Scientist: The target is an (S)-ureidoglycine aminohydrolase cupin domain-containing protein from Pseudomonadota: MTTPISFNAAGPQGWAGTDNVAQPTAELIEGNPVGLDHAYFTRPEAGVRAGIWRSEAYTEFYESYPCDEFMCVLSGSVTIESDSFSQTYRQGDAFLIPKGFRGFWRQTEAMQKYYVIIE

The starting design is a 79-residue minibinder: MISLKDAREILWYALFGTREDFEKLLKIAKKNGMDVDERYKKEYSLRKELVKLIKNFLRENVSPEDFEELKERFPGILR

Co-folded model of the target and the binder:
Amino acid sequence: MTTPISFNAAGPQGWAGTDNVAQPTAELIEGNPVGLDHAYFTRPEAGVRAGIWRSEAYTEFYESYPCDEFMCVLSGSVTIESDSFSQTYRQGDAFLIPKGFRGFWRQTEAMQKYYVIIE
Amino acid sequence: MISLKDAREILWYALFGTREDFEKLLKIAKKNGMDVDERYKKEYSLRKELVKLIKNFLRENVSPEDFEELKERFPGILR
């Protein structure tokens, strides 16, 4: 039986933020991306994953973002920056980083988001 | 040669998988002839190193045509 999947802003039961949640293809510039990434939905054959993510403050650089990623900020903030773009997204904001994006993820405080990754 | 389908799935889990997906990555990699050290299962911080190993493995085990397709799907990720 197929049913809707509920996301929970508190995260899965009992989770704690001890993982390195940085993008594996990114260059870490400063800070320590300690947190958690939990997928509520995964459909690998369609290239889709959706879930909840949180991390302590950090900055990383992408030469080429590996996917399209929609994000909805649940708490905290992040600034997305390139040579031609700079925007800070806060609780309640939504944005998408498109595949191939070259630029920075600048997070000066802990932040939590829902996300959808599309290959 | 590894099929494009399997190669893409290995790369998908390497790039986007969570800690909970790690057993799936190990299983499909092993099916395709890559023995991934079990330390990567427990030490998620080594994921960047694992991604590099996987990229090299795929370069050597996917047809040139299929590897070019992977490069197009993940621009700037494979070299």

How does it sit?

Colleague: Every structure and outcome here is computed, with no experiment behind it. The binder's first helix lays W12 against target P44, G47, V48, R49 and E119, and F16 against target P66, C67 and I117. Binder R8 and R19 form salt bridges with target E119 and D19, respectively. Helix 4 covers target P24, and the binder's C-terminal stretch reaches target S64 and K99.

Scientist: What does R73A do in helix 5?

Colleague: It scores far below the starting design, which remains the parent, the design we build on. Alanine keeps the backbone hydrogen bond to target K99, so the local contact doesn't explain the drop. Elsewhere, binder R8 loses its hydrogen bond to target P44 and its packing against target E119, which suggests an indirect effect.

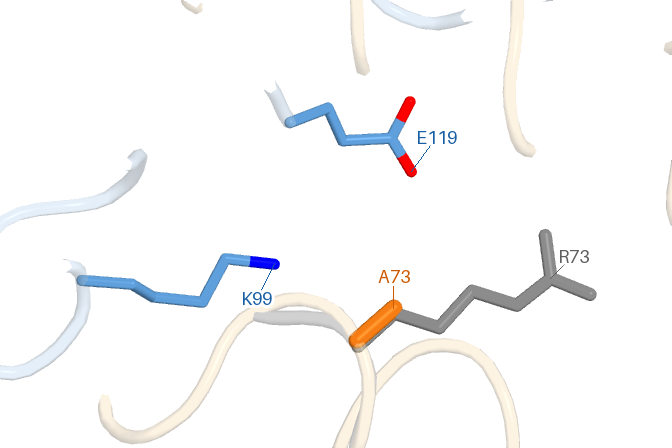
R73A near target K99 and E119, with the old side chain gray, the new one orange and target residues blue. The close-ups each come from a single predicted structure, whose polar contacts are dashed; only those that persist from model to model count as bonds in the text.

Scientist: And R8V/R19E, in helices 1 and 2?

Colleague: That design is far less likely to bind, by the model, and cannot be placed reliably on the target. Both salt-bridging arginines are gone, and glutamate would face the like charge of target D19. Either mutation could be responsible.

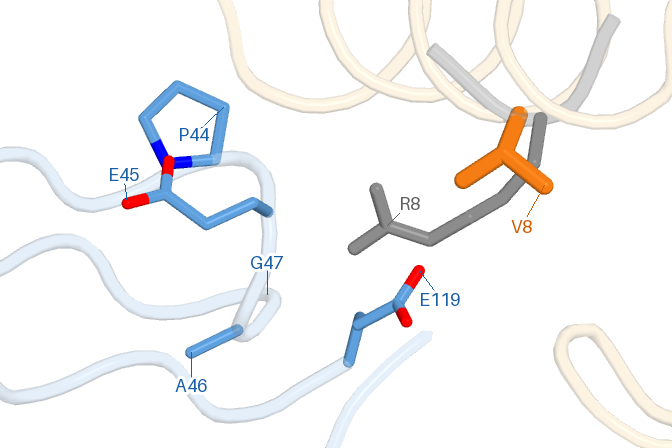
R8V beside target P44, E45, A46, G47 and E119.

Scientist: What about R19K?

Colleague: Predicted affinity is about the same, so the parent stays. Lysine forms the salt bridge with target D19 as arginine does, suggesting that either positive side chain serves.

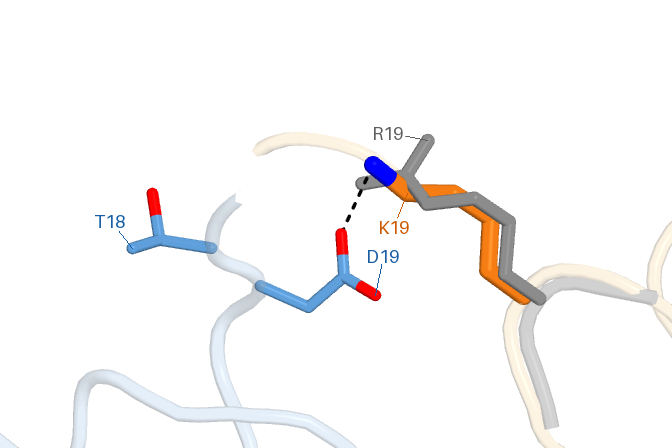
R19K beside target T18 and D19.

Scientist: How does E9L fare in helix 1?

Colleague: It is predicted to bind more tightly and becomes the parent. The glutamate has no lasting contact with the target, whereas leucine rests against target P44. A proline ring offers a nonpolar surface, and covering it with a hydrophobic side chain plausibly accounts for the gain.

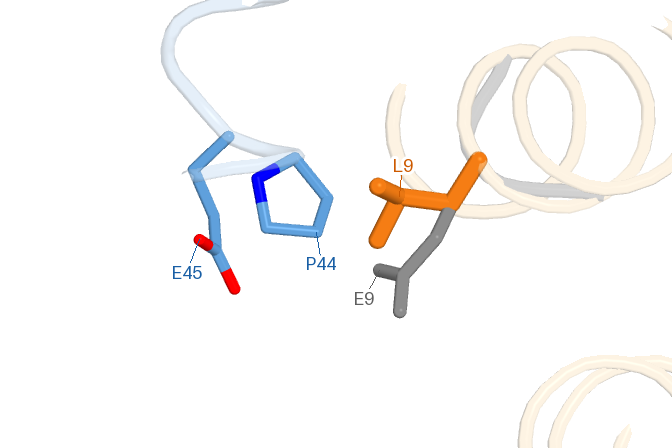
E9L beside target P44 and E45.

Scientist: What happens with W12Y, a turn along that helix?

Colleague: It scores level with the parent and isn't kept. Tyrosine still lies against target P44 and G47, but trades tryptophan's packing with target R49 and E119 for a hydrogen bond to the target's V48 backbone. Binder F16 picks up target E119, so the gains and losses may cancel.

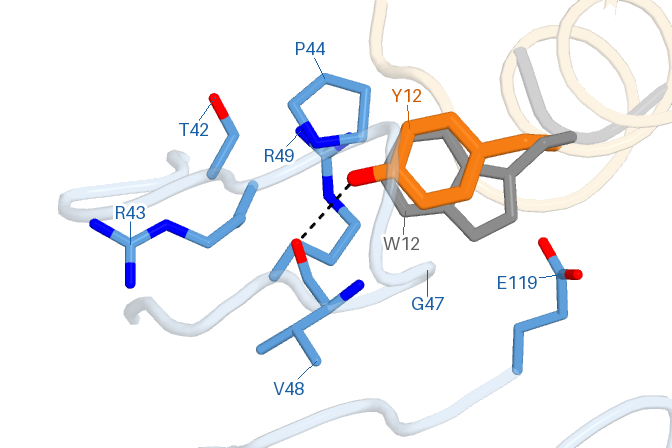
W12Y among target P44, G47, V48, R49 and E119.

Scientist: And P75H, in the C-terminal loop?

Colleague: Predicted affinity decreases, so proline stays. Histidine still touches target K99, but the backbone hydrogen bond to target S64 disappears. Proline restricts the backbone, and may hold this loop in the shape that bond needs.

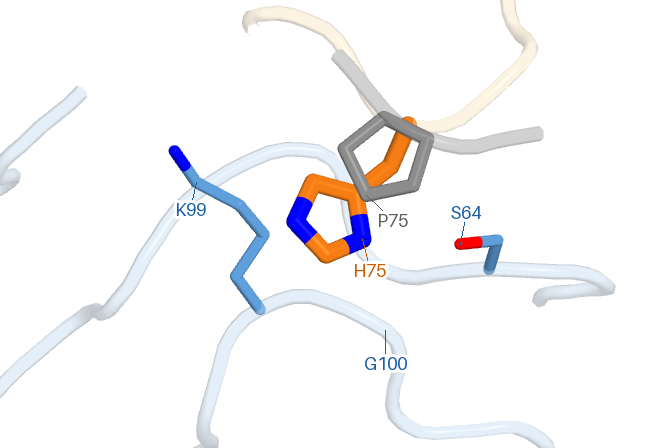
P75H near target S64, K99 and G100.

Scientist: What about T18S, in the loop after helix 1?

Colleague: It is predicted to strengthen binding and is carried forward. Threonine only leans against target D37. Serine keeps that contact and adds hydrogen bonds to the target's D37 backbone and R49, while binder E20 comes against target H38. Dropping the methyl group probably gives the hydroxyl room to reach a partner.

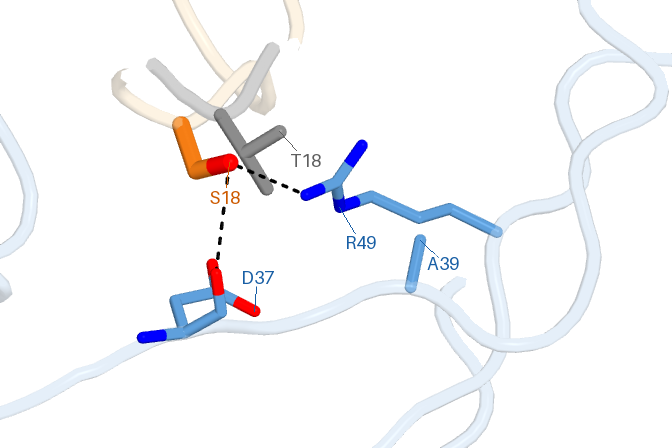
T18S among target D37, A39 and R49.

Scientist: What does R47K do in helix 4?

Colleague: Predicted binding hardly changes, and arginine is retained. In this parent it only grazes target N20 and P24. Lysine settles against that proline, but the closer contact brings no evident benefit.

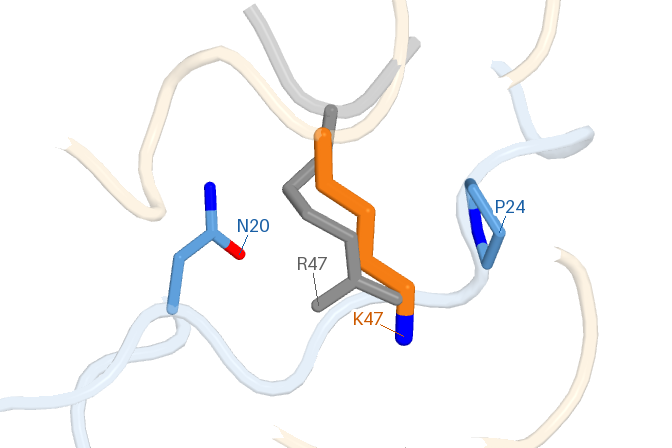
R47K near target N20 and P24.

Scientist: How does W12F compare?

Colleague: It is about as likely to bind, by the model, so tryptophan stays. Phenylalanine keeps target P44, G47 and V48, adds target T42, and gives up target R49 and E119. Binder F16 again takes up the E119 contact. In this background, a smaller aromatic ring seems sufficient.

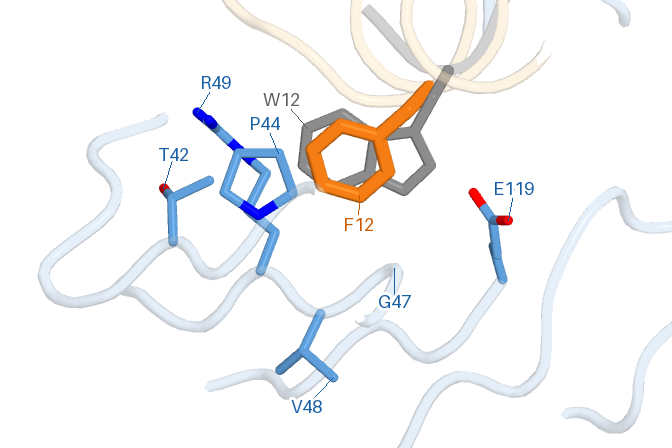
W12F among target T42, P44, G47, V48, R49 and E119.

Scientist: And F16V/F22Y, in helices 1 and 2?

Colleague: Predicted affinity increases, and both mutations enter the parent. Valine keeps the backbone hydrogen bond to target R49 and the contact with target I117, but lets go of target P66 and C67. Binder L15 and F74 now cover those two, respectively. Binder E20 also bonds to the target's A39 backbone, while binder I77 leaves target T25. Position 22 has no stable target contact before or after. The smaller valine may let its neighbors settle closer, though neither mutation is tested alone.

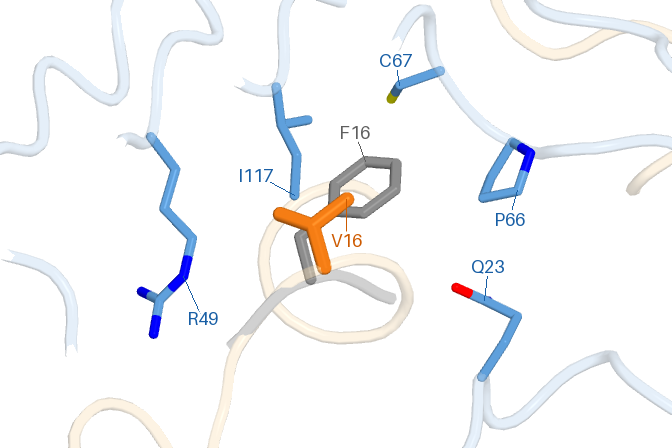
F16V among target Q23, R49, P66, C67 and I117.

Scientist: What does W12Y do on this parent?

Colleague: Here it scores below the parent and is dropped. Tyrosine again bonds to the target's V48 backbone and loses target R49, though it keeps tryptophan's other partners. Target C67 passes from binder F74 to V16. Perhaps the smaller ring is tolerated only while binder F16 is there to compensate; a neutral mutation need not stay neutral once its neighbors change.

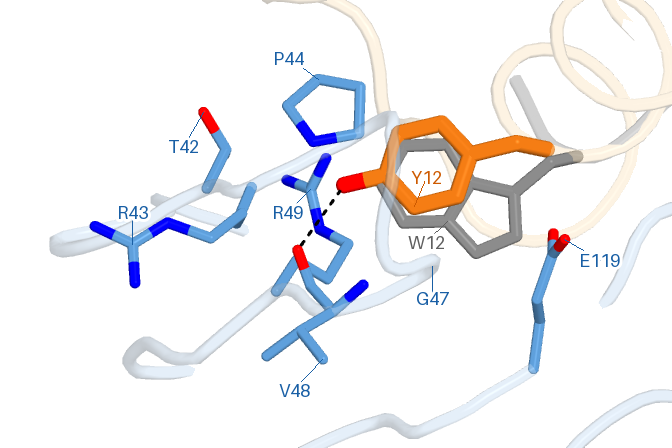
W12Y with target P44, G47, V48, R49 and E119 around it.

Scientist: What about R8W?

Colleague: It is predicted to bind more weakly, so arginine remains. Tryptophan lies against target G47 and E119, but loses the salt bridge to that glutamate and the hydrogen bond to the target's P44 backbone. Binder F74 also leaves target C67 and E119. Bulk appears to be a poor substitute for these polar interactions.

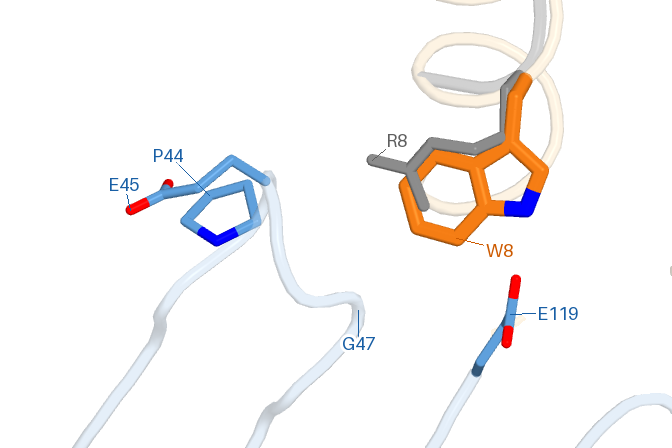
R8W beside target P44, E45, G47 and E119.

Scientist: And Y13M, also in helix 1?

Colleague: The mutation is predicted to weaken binding and isn't kept. Both side chains touch target P44, but binder S18 loses its packing with target D37 and its bond to target R49, and binder E20 loses a bond to target H38. The ring may help position that neighboring polar patch.

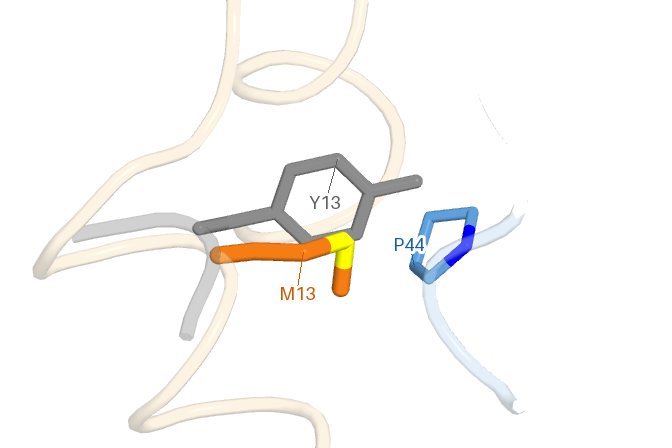
Y13M beside target P44.

Scientist: How does A14M/L15I fare, in the same helix?

Colleague: It scores far below the parent, which stays. Position 14 only brushes target P24 either way, and isoleucine keeps leucine's backbone bond to target Q23 and contact with target P66. Around them, binder V16 loses target I117, binder S18 stops packing against target D37, and binder R47 shifts from target P24 to N20. Added bulk or beta branching may disturb how the helix sits, but the two can't be separated.

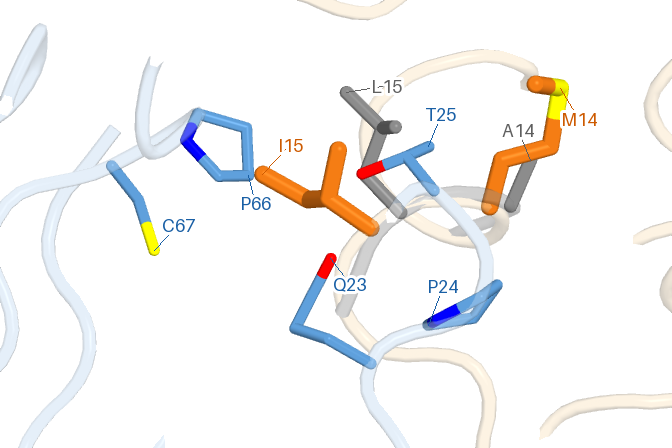
A14M/L15I near target Q23, P24, T25, P66 and C67.

Scientist: What does K5E do, near the start of that helix?

Colleague: It makes the design less likely to bind, by the model, so lysine stays. Both residues merely skim target E45, and binder F74 loses target C67. Charges act without close contact, so turning attraction to that glutamate into repulsion is a plausible cause.

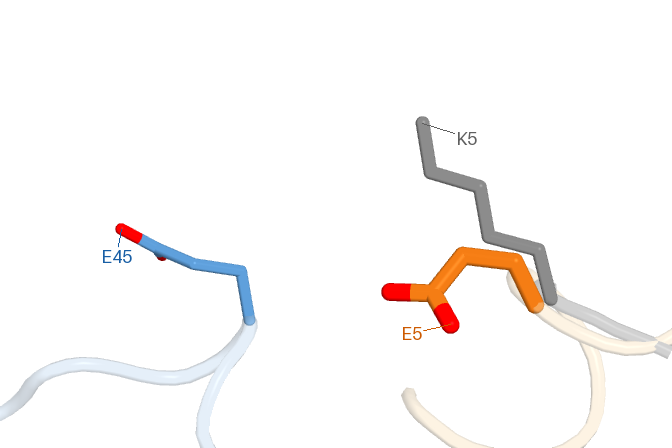
K5E near target E45.

Scientist: And R19Q/Y44F, in helix 2 and a later loop?

Colleague: Predicted affinity decreases sharply, and neither mutation is kept. Neutral glutamine loses the salt bridge to target D19 and finds no steady partner, while binder E20 loses packing with target H38 and its bond to target A39. Phenylalanine sits against target N20, which tyrosine only grazes. I suspect the lost charge, although the pair doesn't isolate it.

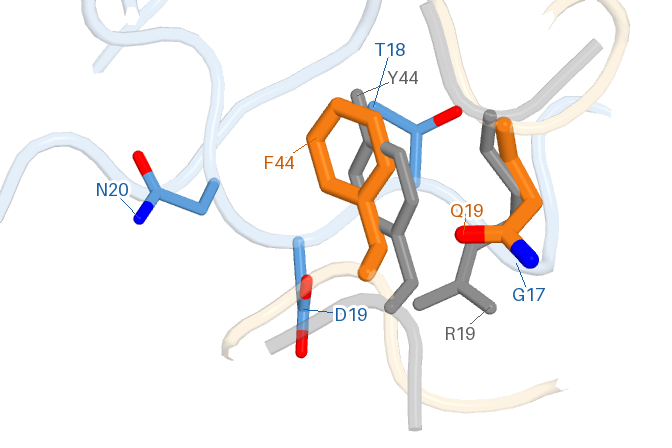
R19Q/Y44F near target G17, T18, D19 and N20.

Scientist: What about L9E/R47E?

Colleague: That design is predicted to bind far more weakly and is set aside. It has no dependable placement, so there are no new contacts to read. In the parent, binder L9 and R47 cover target P44 and P24, respectively. Glutamate at 9 reverses an earlier gain, and added negative charge may suit this acidic site poorly, but the share due to R47E is unknown.

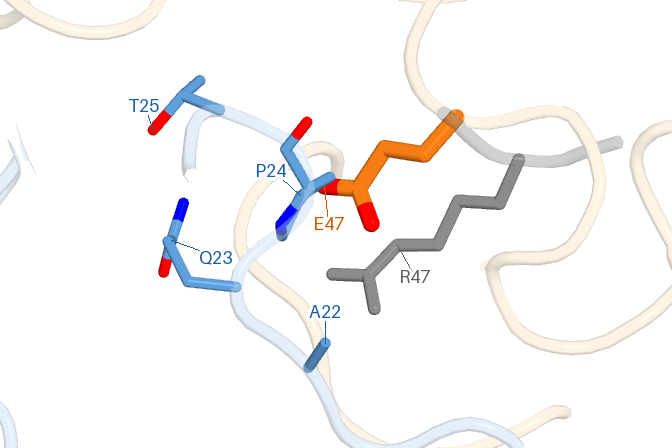
R47E laid onto the parent's pose, near target A22, Q23, P24 and T25.

Scientist: Which design comes out best overall?

Colleague: The one carrying E9L/F16V/T18S/F22Y, which scores far above the start and has a confidently predicted interface: MISLKDARLILWYALVGSREDYEKLLKIAKKNGMDVDERYKKEYSLRKELVKLIKNFLRENVSPEDFEELKERFPGILR

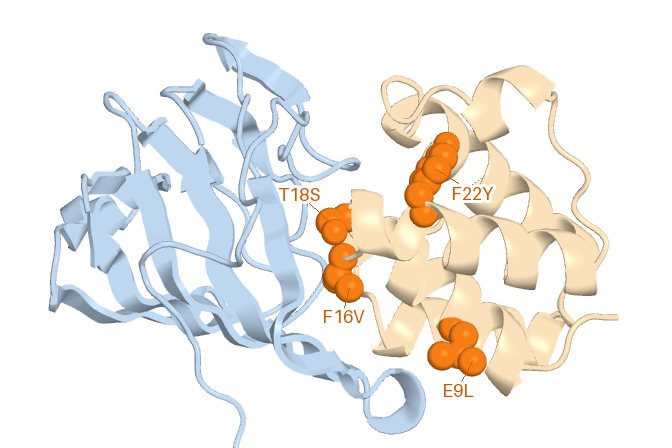
The final complex, with the target pale blue, the binder pale orange and side chains that differ from the start as orange spheres.

Scientist: So what does this target want from a binder?

Colleague: The predictions favor nonpolar cover for target P44, from binder L9, Y13 and an aromatic residue at 12, where tryptophan is the safest choice. They favor positive side chains facing the target's acids: arginine at 8 for E119, arginine or lysine at 19 for D19, and lysine at 5 near E45. Serine suits binder position 18, beside target D37 and R49. Valine at 16, tested only together with tyrosine at 22, sits against target I117 while binder L15 covers target P66.

They also favor keeping binder R73 and P75, whose side chains seem to matter even though their hydrogen bonds come from the backbone. What they disfavor is removing or reversing those positive charges, putting glutamates at binder 9 and 47 together, or combining bulk at 14 with beta branching at 15.